An arginine on a helix of the target, gluconokinase, stood out at the binding site, where aromatic and aliphatic side chains of the starting nanobody gathered around it. All structures and outcomes described here were computed from models of the interface, not measured.

Target sequence: MSKGKSFILMGVSSTGKTSVGTAVAQRLGIKLIDGDDLHPRANIIKMGEGHPLNDEDRAPWLERIRDAAFSLERKSEVGIIVCSALKKNTVI

Starting nanobody: EVQLVESGGGLVQAGGSLRLSCAASGSISGANLLGWYRQAPGKQRVVVASINSGGSTHYSNSVKGRFTISRDNAKNTVYLQMNSLKPEDTAVYYCWLLYEDLTLYWGQGTQVTVSS

Backbone model:
């Protein structure tokens, strides 16, 4: 059973999810973490060139998301982690 | 549109118990996460308890072991059992529902006042 609950939002690439997530986090008094900010440099460059990420590219990114969720759990906090959809079965 | 109405607040002596109820006008079974936050005057909002669709619960350190969140999907109601109440638990308590699309509903709140 997990402590320090986190949400992972699986959706289309859209600027609206971060803005809505910020409003929700402010209303509830919980943290928002933009998971797209956790991409390694190589992913940022690849996406900036218009290329889709593959599973090898996403693996280190997902580990950084897991680290963020771990930090919330260690502090006994609830937070929202928003990120672009990758696969329908991505789990943290 | 879901409306939430909290009840069960009031004045209670330290060490006492209260049970808060939150009645929803629609189904709560579709919410990904639901819970309670509280806000005392001049203080920031704090989530005190939450429960996800799978039944996993979370509690803030300040209430862990004293508060219990539960849900009754058939009655579309969320509960917060508050035991061993302390003056620092004095606040307005709000229930809330959060759906996967980030739709958030919350109620008007119920006052809990714990006297020493």
């Amino acid at each position: 059973m997990s402590k320090g609950k986190s949400f992972i939002l699986m959706g289309v690439s859209s600027t609206g999810k971060t803005s809505v997530g910020t409003a929700v986090a402010q209303r509830l008094g919980i943290k928002l973490i933009d998971g797209d900010d956790l991409h390694p440099r190589a992913n940022i460059i690849k996406m900036g060139e218009g290329h889709p990420l593959n599973d090898e590219d996403r693996a280190p990114w997902l580990e950084r998301i897991r680290d963020a969720a771990f930090s919330l759990e260690r502090k006994s906090e609830v937070g929202i982690i928003v990120c672009s959809a990758l696969k329908k079965n991505t789990v943290i | 549109e879901v409306q939430l109405v909290e009840s069960g607040g009031g004045l209670v002596q330290a060490g006492g118990s209260l049970r808060l109820s939150c009645a929803a006008s629609g189904s709560i079974s579709g919410a990904n996460l639901l819970g309670w936050y509280r806000q005392a005057p001049g203080k920031q909002r704090v989530v005190v308890a939450s429960i996800n669709s799978g039944g996993s619960t979370h509690y803030s350190n300040s209430v862990k072991g004293r508060f219990t969140i539960s849900r009754d999907n058939a009655k579309n109601t969320v509960y917060l059992q508050m035991n061993s109440l302390k003056p620092e638990d004095t606040a307005v308590y709000y229930c809330w529902l959060l759906y996967e699309d980030l739709t958030l509903y919350w109620g008007q709140g119920t006052q809990v006042t714990v006297s020493s």

Numbering runs sequentially along each chain, without an antibody scheme, and all substitutions were in the binder. Initially, binder Y37, R45, L104 and W106 surrounded target R27. Binder W96, L98 and L102 met target L28, V24 and V20, respectively, while binder L33 and H58 reached the target's strands.

The G54S/Y99D/T103A variant had a far looser predicted hold than the starting sequence, which remained the working design. None of the original residues had touched the target consistently, and the variant could not be placed reliably, so contacts did not explain the loss.

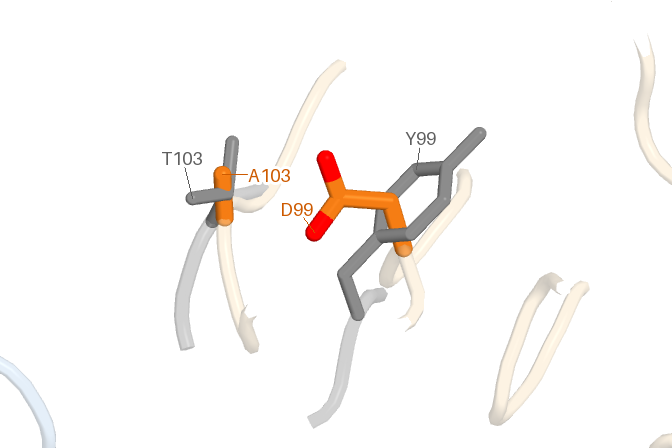
T103A and Y99D are overlaid on the earlier pose, with old side chains gray, new ones orange and no target residue (blue elsewhere) in range. These views use one predicted model apiece and draw its polar contacts as dashes; a bond that most other predictions lack is treated as absent in the text.

According to the prediction, W96F bound better than the working design. Both aromatic side chains at this CDR3 position rested against target L28, leaving the smaller ring's advantage unexplained. The substitution was carried forward.

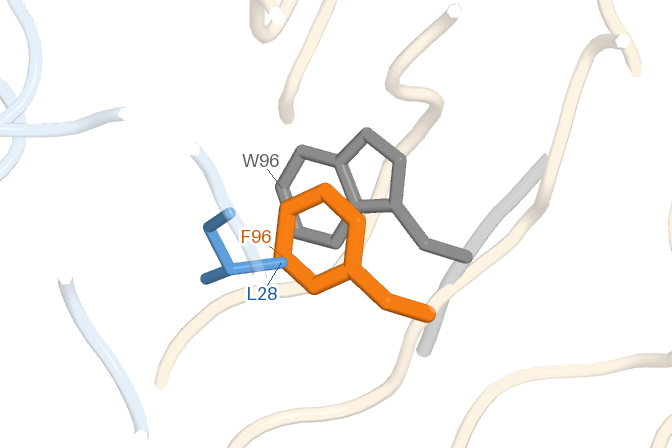
W96F is shown beside target L28.

L33D/I51L/D101N brought a steep decline in predicted affinity and was discarded. Binder L33 in CDR1 had grazed target F7 and V78, whereas the other two residues had no stable contacts. No dependable pose emerged, possibly because aspartate put a charge beside nonpolar side chains.

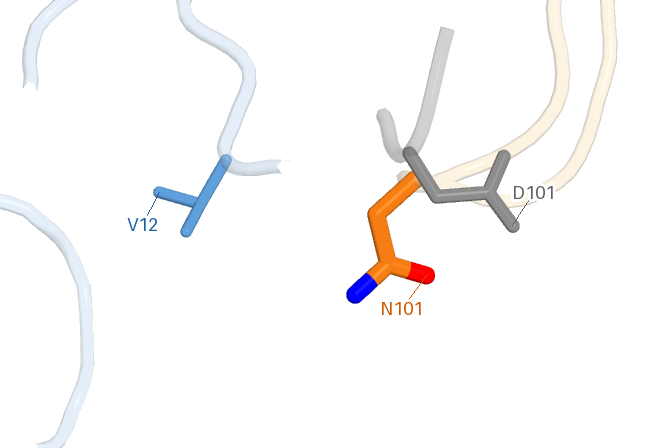
D101N is overlaid on the earlier pose near target V12.

With L33Y, predicted binding held about steady. Tyrosine lay more fully against target F7 and V78 than leucine had, but the added contact brought no clear benefit, and it was not kept.

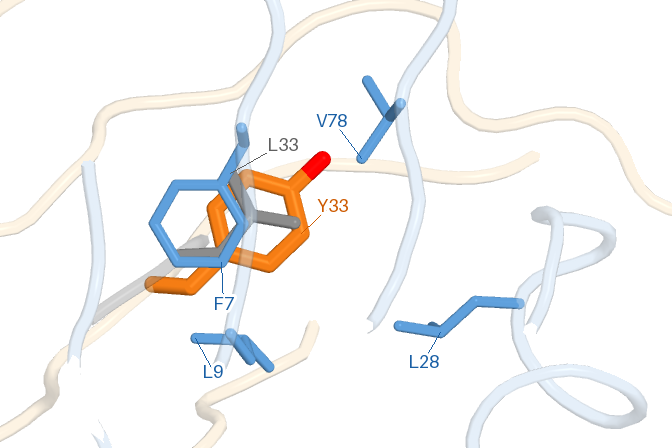
L33Y is shown with target F7, L9, L28 and V78.

Between the working design and N32G/L102N/L104N, the better predicted binder was by far the working design. In CDR3, L102 had covered target L9 and V20, and binder L104 had covered target V24, R27 and L28. Polar asparagines probably suited this largely hydrophobic surface poorly, and the variant had no reliable placement.

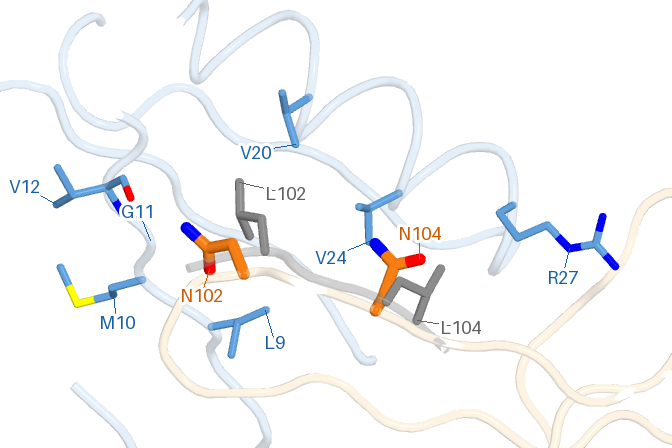
L102N and L104N are overlaid near target L9, V20, V24 and R27.

N32L/S50F/N52W came out far behind the working design in the prediction. The original residues had only brushed target I8 and L9, V78, and S6, respectively. The bulky CDR2 replacements may have crowded the strands, although no trustworthy pose was available to show this.

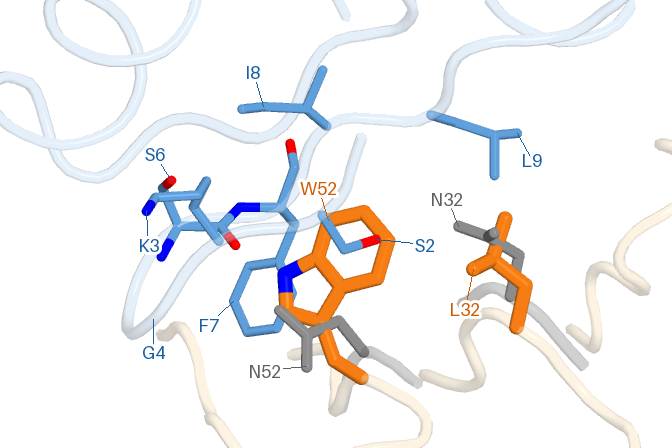
N52W and N32L are overlaid near target S6, F7, I8 and L9.

Y99Q loosened the binder's predicted hold and was dropped. Neither tyrosine nor glutamine at this CDR3 position touched the target consistently, so the effect may have been indirect, perhaps through loop shape.

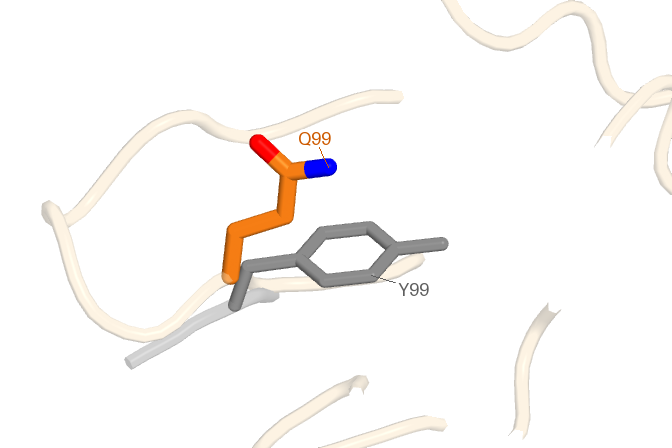
Y99Q is shown with no target residue close enough to draw.

L33W/S56N/F96A was predicted to bind far worse than the working design. Binder L33 and S56 had made only glancing contacts, but F96 had leaned on target L28. Alanine may have left a hollow there, though the variant lacked a credible pose and the substitutions were not separated.

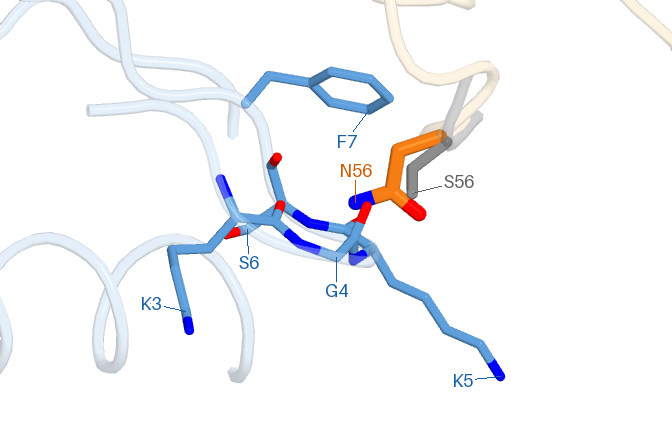
S56N is overlaid near target residues K3 to F7.

For S53D/S56R/L102R, computed affinity fell sharply. The variant, which could not be positioned with confidence, introduced charged side chains at all three sites. One replaced the leucine lying against target L9 and V20, where burying arginine would probably be costly.

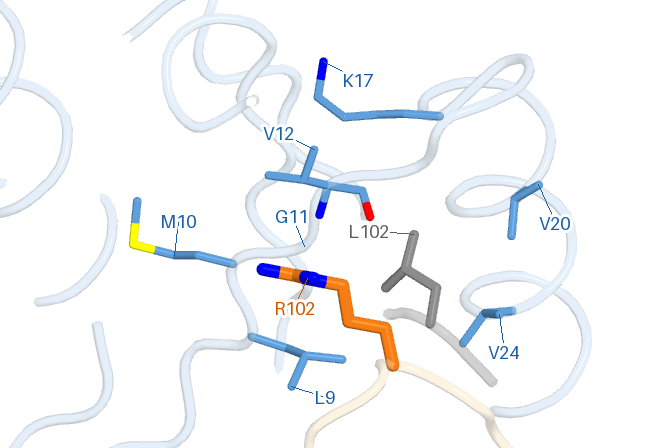
L102R is overlaid near target L9, V12, K17, V20 and V24.

With N52D/H58E/L98F, predicted binding worsened greatly. In CDR2, H58 had hydrogen-bonded to the backbone of target S76 and rested against S76, E77 and V78, while binder L98 had met target V24. Disturbing either patch could explain why no convincing pose was found.

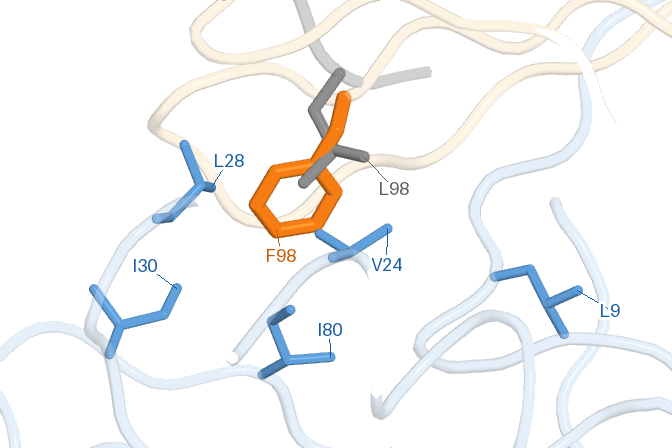
L98F is shown with target L9, V24, L28, I30 and I80.

Compared with N32H/H58L/L98R, the working design was much the better predicted binder. Leucine could not supply the histidine side chain's hydrogen bond, and arginine brought charge to a position facing target V24. Either may have contributed, but the variant's placement was uncertain.

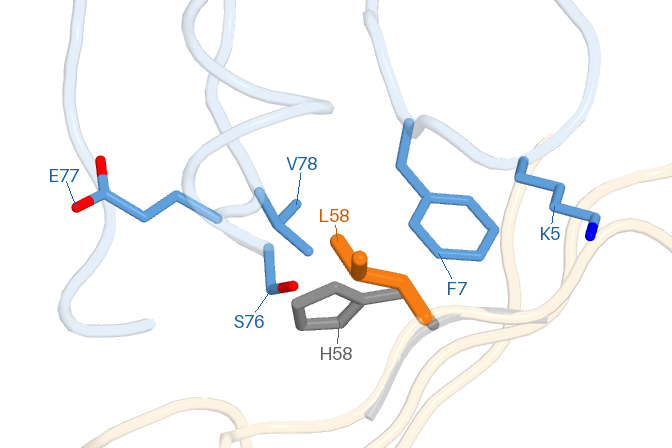
H58L is overlaid near target K5, F7, S76, E77 and V78.

Y59N came out roughly level with the working design in the prediction and was not adopted. This CDR2 position traded a faint contact with target S76 for one with target S2, consistent with a peripheral role.

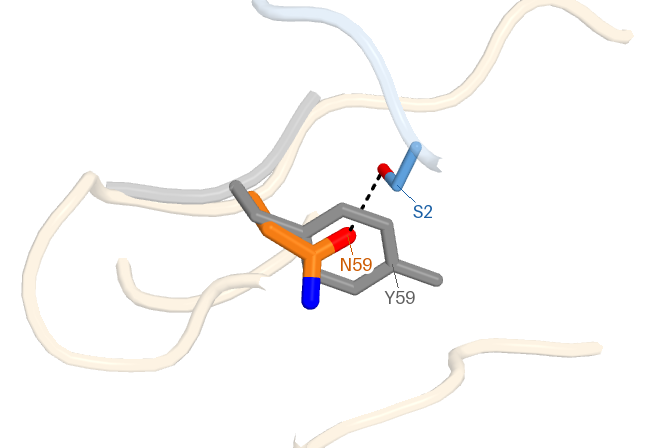
Y59N is shown beside target S2.

N32R/L33Y/Y99F made the predicted hold far tighter and became the working design. Binder R32 settled against target L9, which asparagine had only grazed, and binder F99 lightly touched the same residue. Binder Y33 covered target F7 and L9 and hydrogen-bonded to the backbone of I8, a combination suited to a ring bearing a hydroxyl.

The pose also shifted. Binder S50 gained contact with target F7, and binder N61 with target S2. Binder H58 moved its hydrogen bond from the backbone of target S76 to that of K3 and left target V78, while binder V47 left target I30. Because L33Y alone had been about neutral, the gain apparently required at least one of the accompanying substitutions.

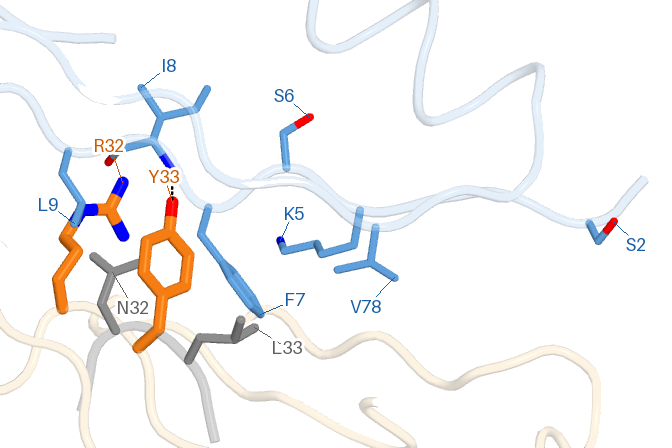
L33Y and N32R are shown with target F7, I8, L9 and V78.

According to the prediction, N52D/Y59N/F96W bound better than the working design, which it replaced. Binder positions 52 and 59 had no stable contacts before or after, and the restored tryptophan touched target F7 and L28 just as phenylalanine had. Binder L98 lost its contact with target F7. These contacts did not explain the gain, and no single substitution could be credited.

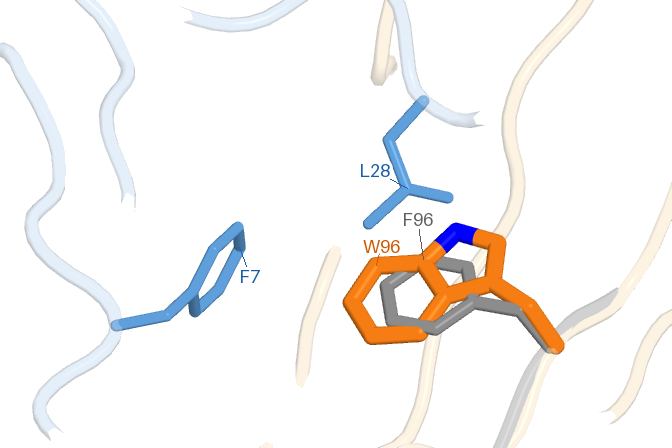
F96W is shown with target F7 and L28.

R32L/Y33F/L102G caused a large decline in predicted affinity. Binder L102 had by then been nestled among target L9, V12, V20, G21, V24 and V82, a space glycine could not fill. Phenylalanine also lacked the hydroxyl of binder Y33. Both losses may have contributed to the absence of a reliable pose.

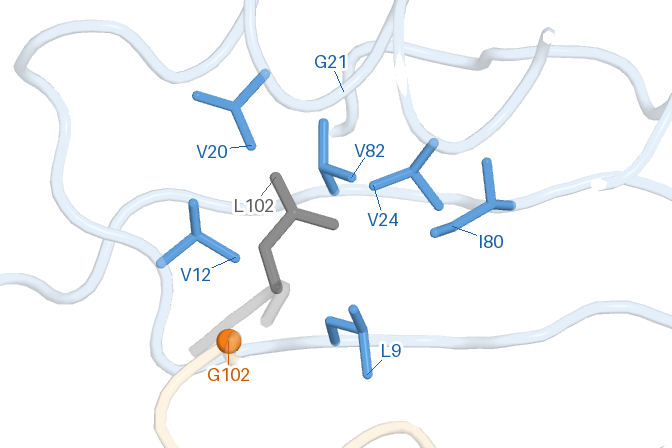
L102G is overlaid among target L9, V12, V20, G21, V24 and V82.

With L98F/F99Y/L102Y, modelled binding worsened markedly. Binder L98 had rested on target L9, and binder L102 had occupied the adjoining hydrophobic pocket. Rigid aromatic rings may have been too large for these spaces, though the variant could not be placed well enough to tell.

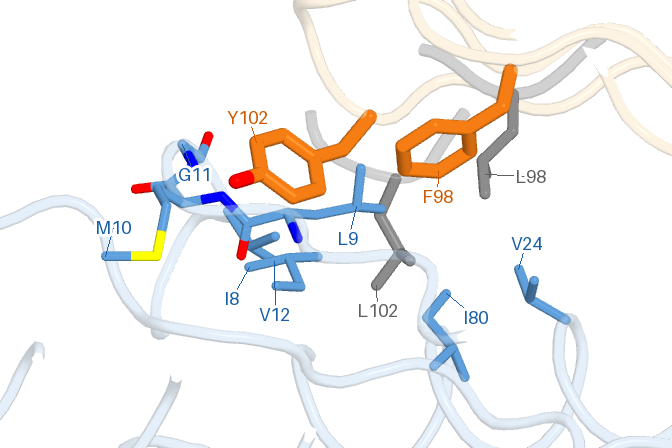
L102Y and L98F are overlaid near target L9, V12, V24 and I80.

Of the working design and Y33M/D101W/L104Y, the prediction strongly preferred the working design. The variant removed the tyrosine bonded to target I8, added bulk near target G11 and V12, and enlarged the leucine lying on target V24, R27 and L28. Without a dependable pose, the cause remained unresolved.

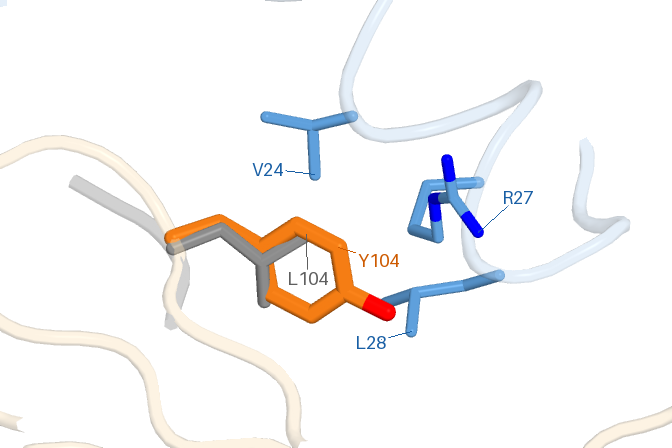
L104Y is overlaid near target V24, R27 and L28.

Y33L/S50R/L98H fell far behind the working design in predicted binding. All three original residues had lain against target F7 or L9. Losing the tyrosine's hydrogen bond while bringing charged or polar bulk to this nonpolar patch plausibly explained the lack of a credible pose.

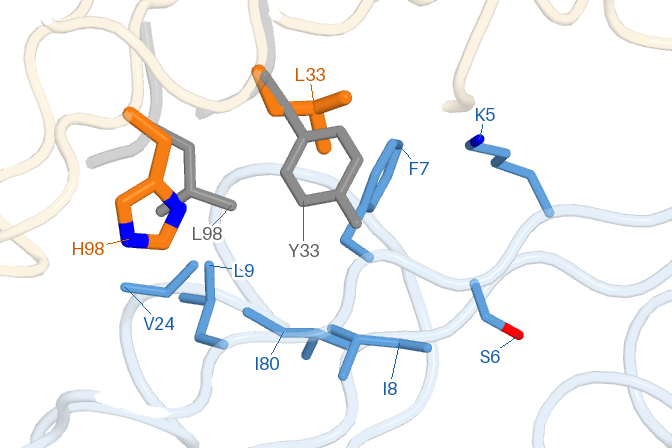
Y33L and L98H are overlaid near target F7, I8, L9 and V24.

R32L/Y33S/L104G left the predicted hold far looser, and the working design was retained. Serine removed the ring that had covered target F7 and L9, and glycine removed the side chain spanning target V24, R27 and L28. Packing probably suffered on both strand and helix, although no reliable pose was obtained.

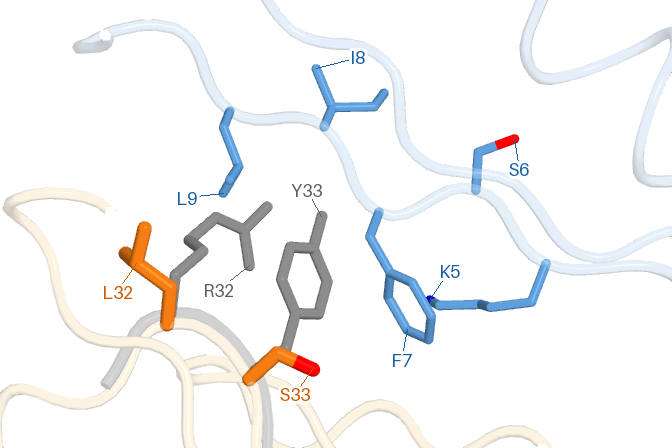
Y33S and R32L are overlaid near target residues K5 to L9.

The best design overall carried N32R/L33Y/N52D/Y59N/Y99F, with position 96 back at its original tryptophan. It was predicted to bind far better than the start, through a confidently modelled interface.

Final sequence: EVQLVESGGGLVQAGGSLRLSCAASGSISGARYLGWYRQAPGKQRVVVASIDSGGSTHNSNSVKGRFTISRDNAKNTVYLQMNSLKPEDTAVYYCWLLFEDLTLYWGQGTQVTVSS

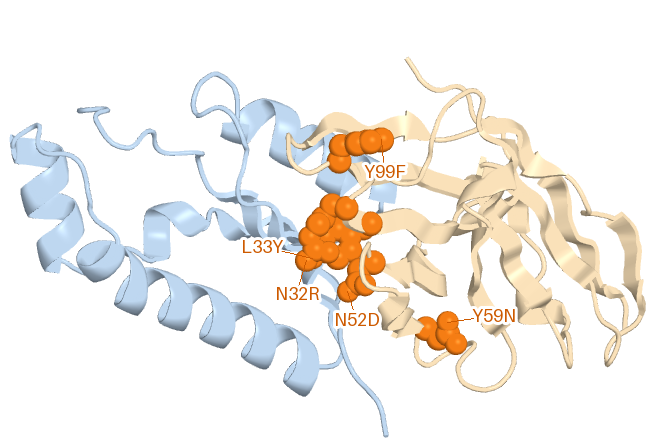
The final complex is shown with the target pale blue, the binder pale orange and side chains that differ from the start as orange spheres.

Overall, the predictions favored a binder that covered the hydrophobic surface running from target F7 and L9 on the strand to V20, V24 and L28 on the helix. CDR3 did this with leucines at 98, 102 and 104 and an aromatic ring at 96. In CDR1, R32 and Y33, introduced together with F99, extended the coverage along the strand. Binder Y33, H58 and E100 hydrogen-bonded to the target backbone at I8, K3 and M10, respectively. The unvaried framework residues Y37, R45 and W106 enclosed target R27, with binder Y37 hydrogen-bonding to it.

The predictions disfavored variants that made the CDR3 leucines polar, charged, aromatic or very small, removed the ring at 96, put bulky residues at 50, or replaced Y33 once its hydrogen bond had formed. Those cautions came from combined substitutions, so they apply less firmly to any one position. Glutamine at binder position 99 was disfavored on its own, suggesting that an aromatic side chain there was worth keeping despite little direct contact.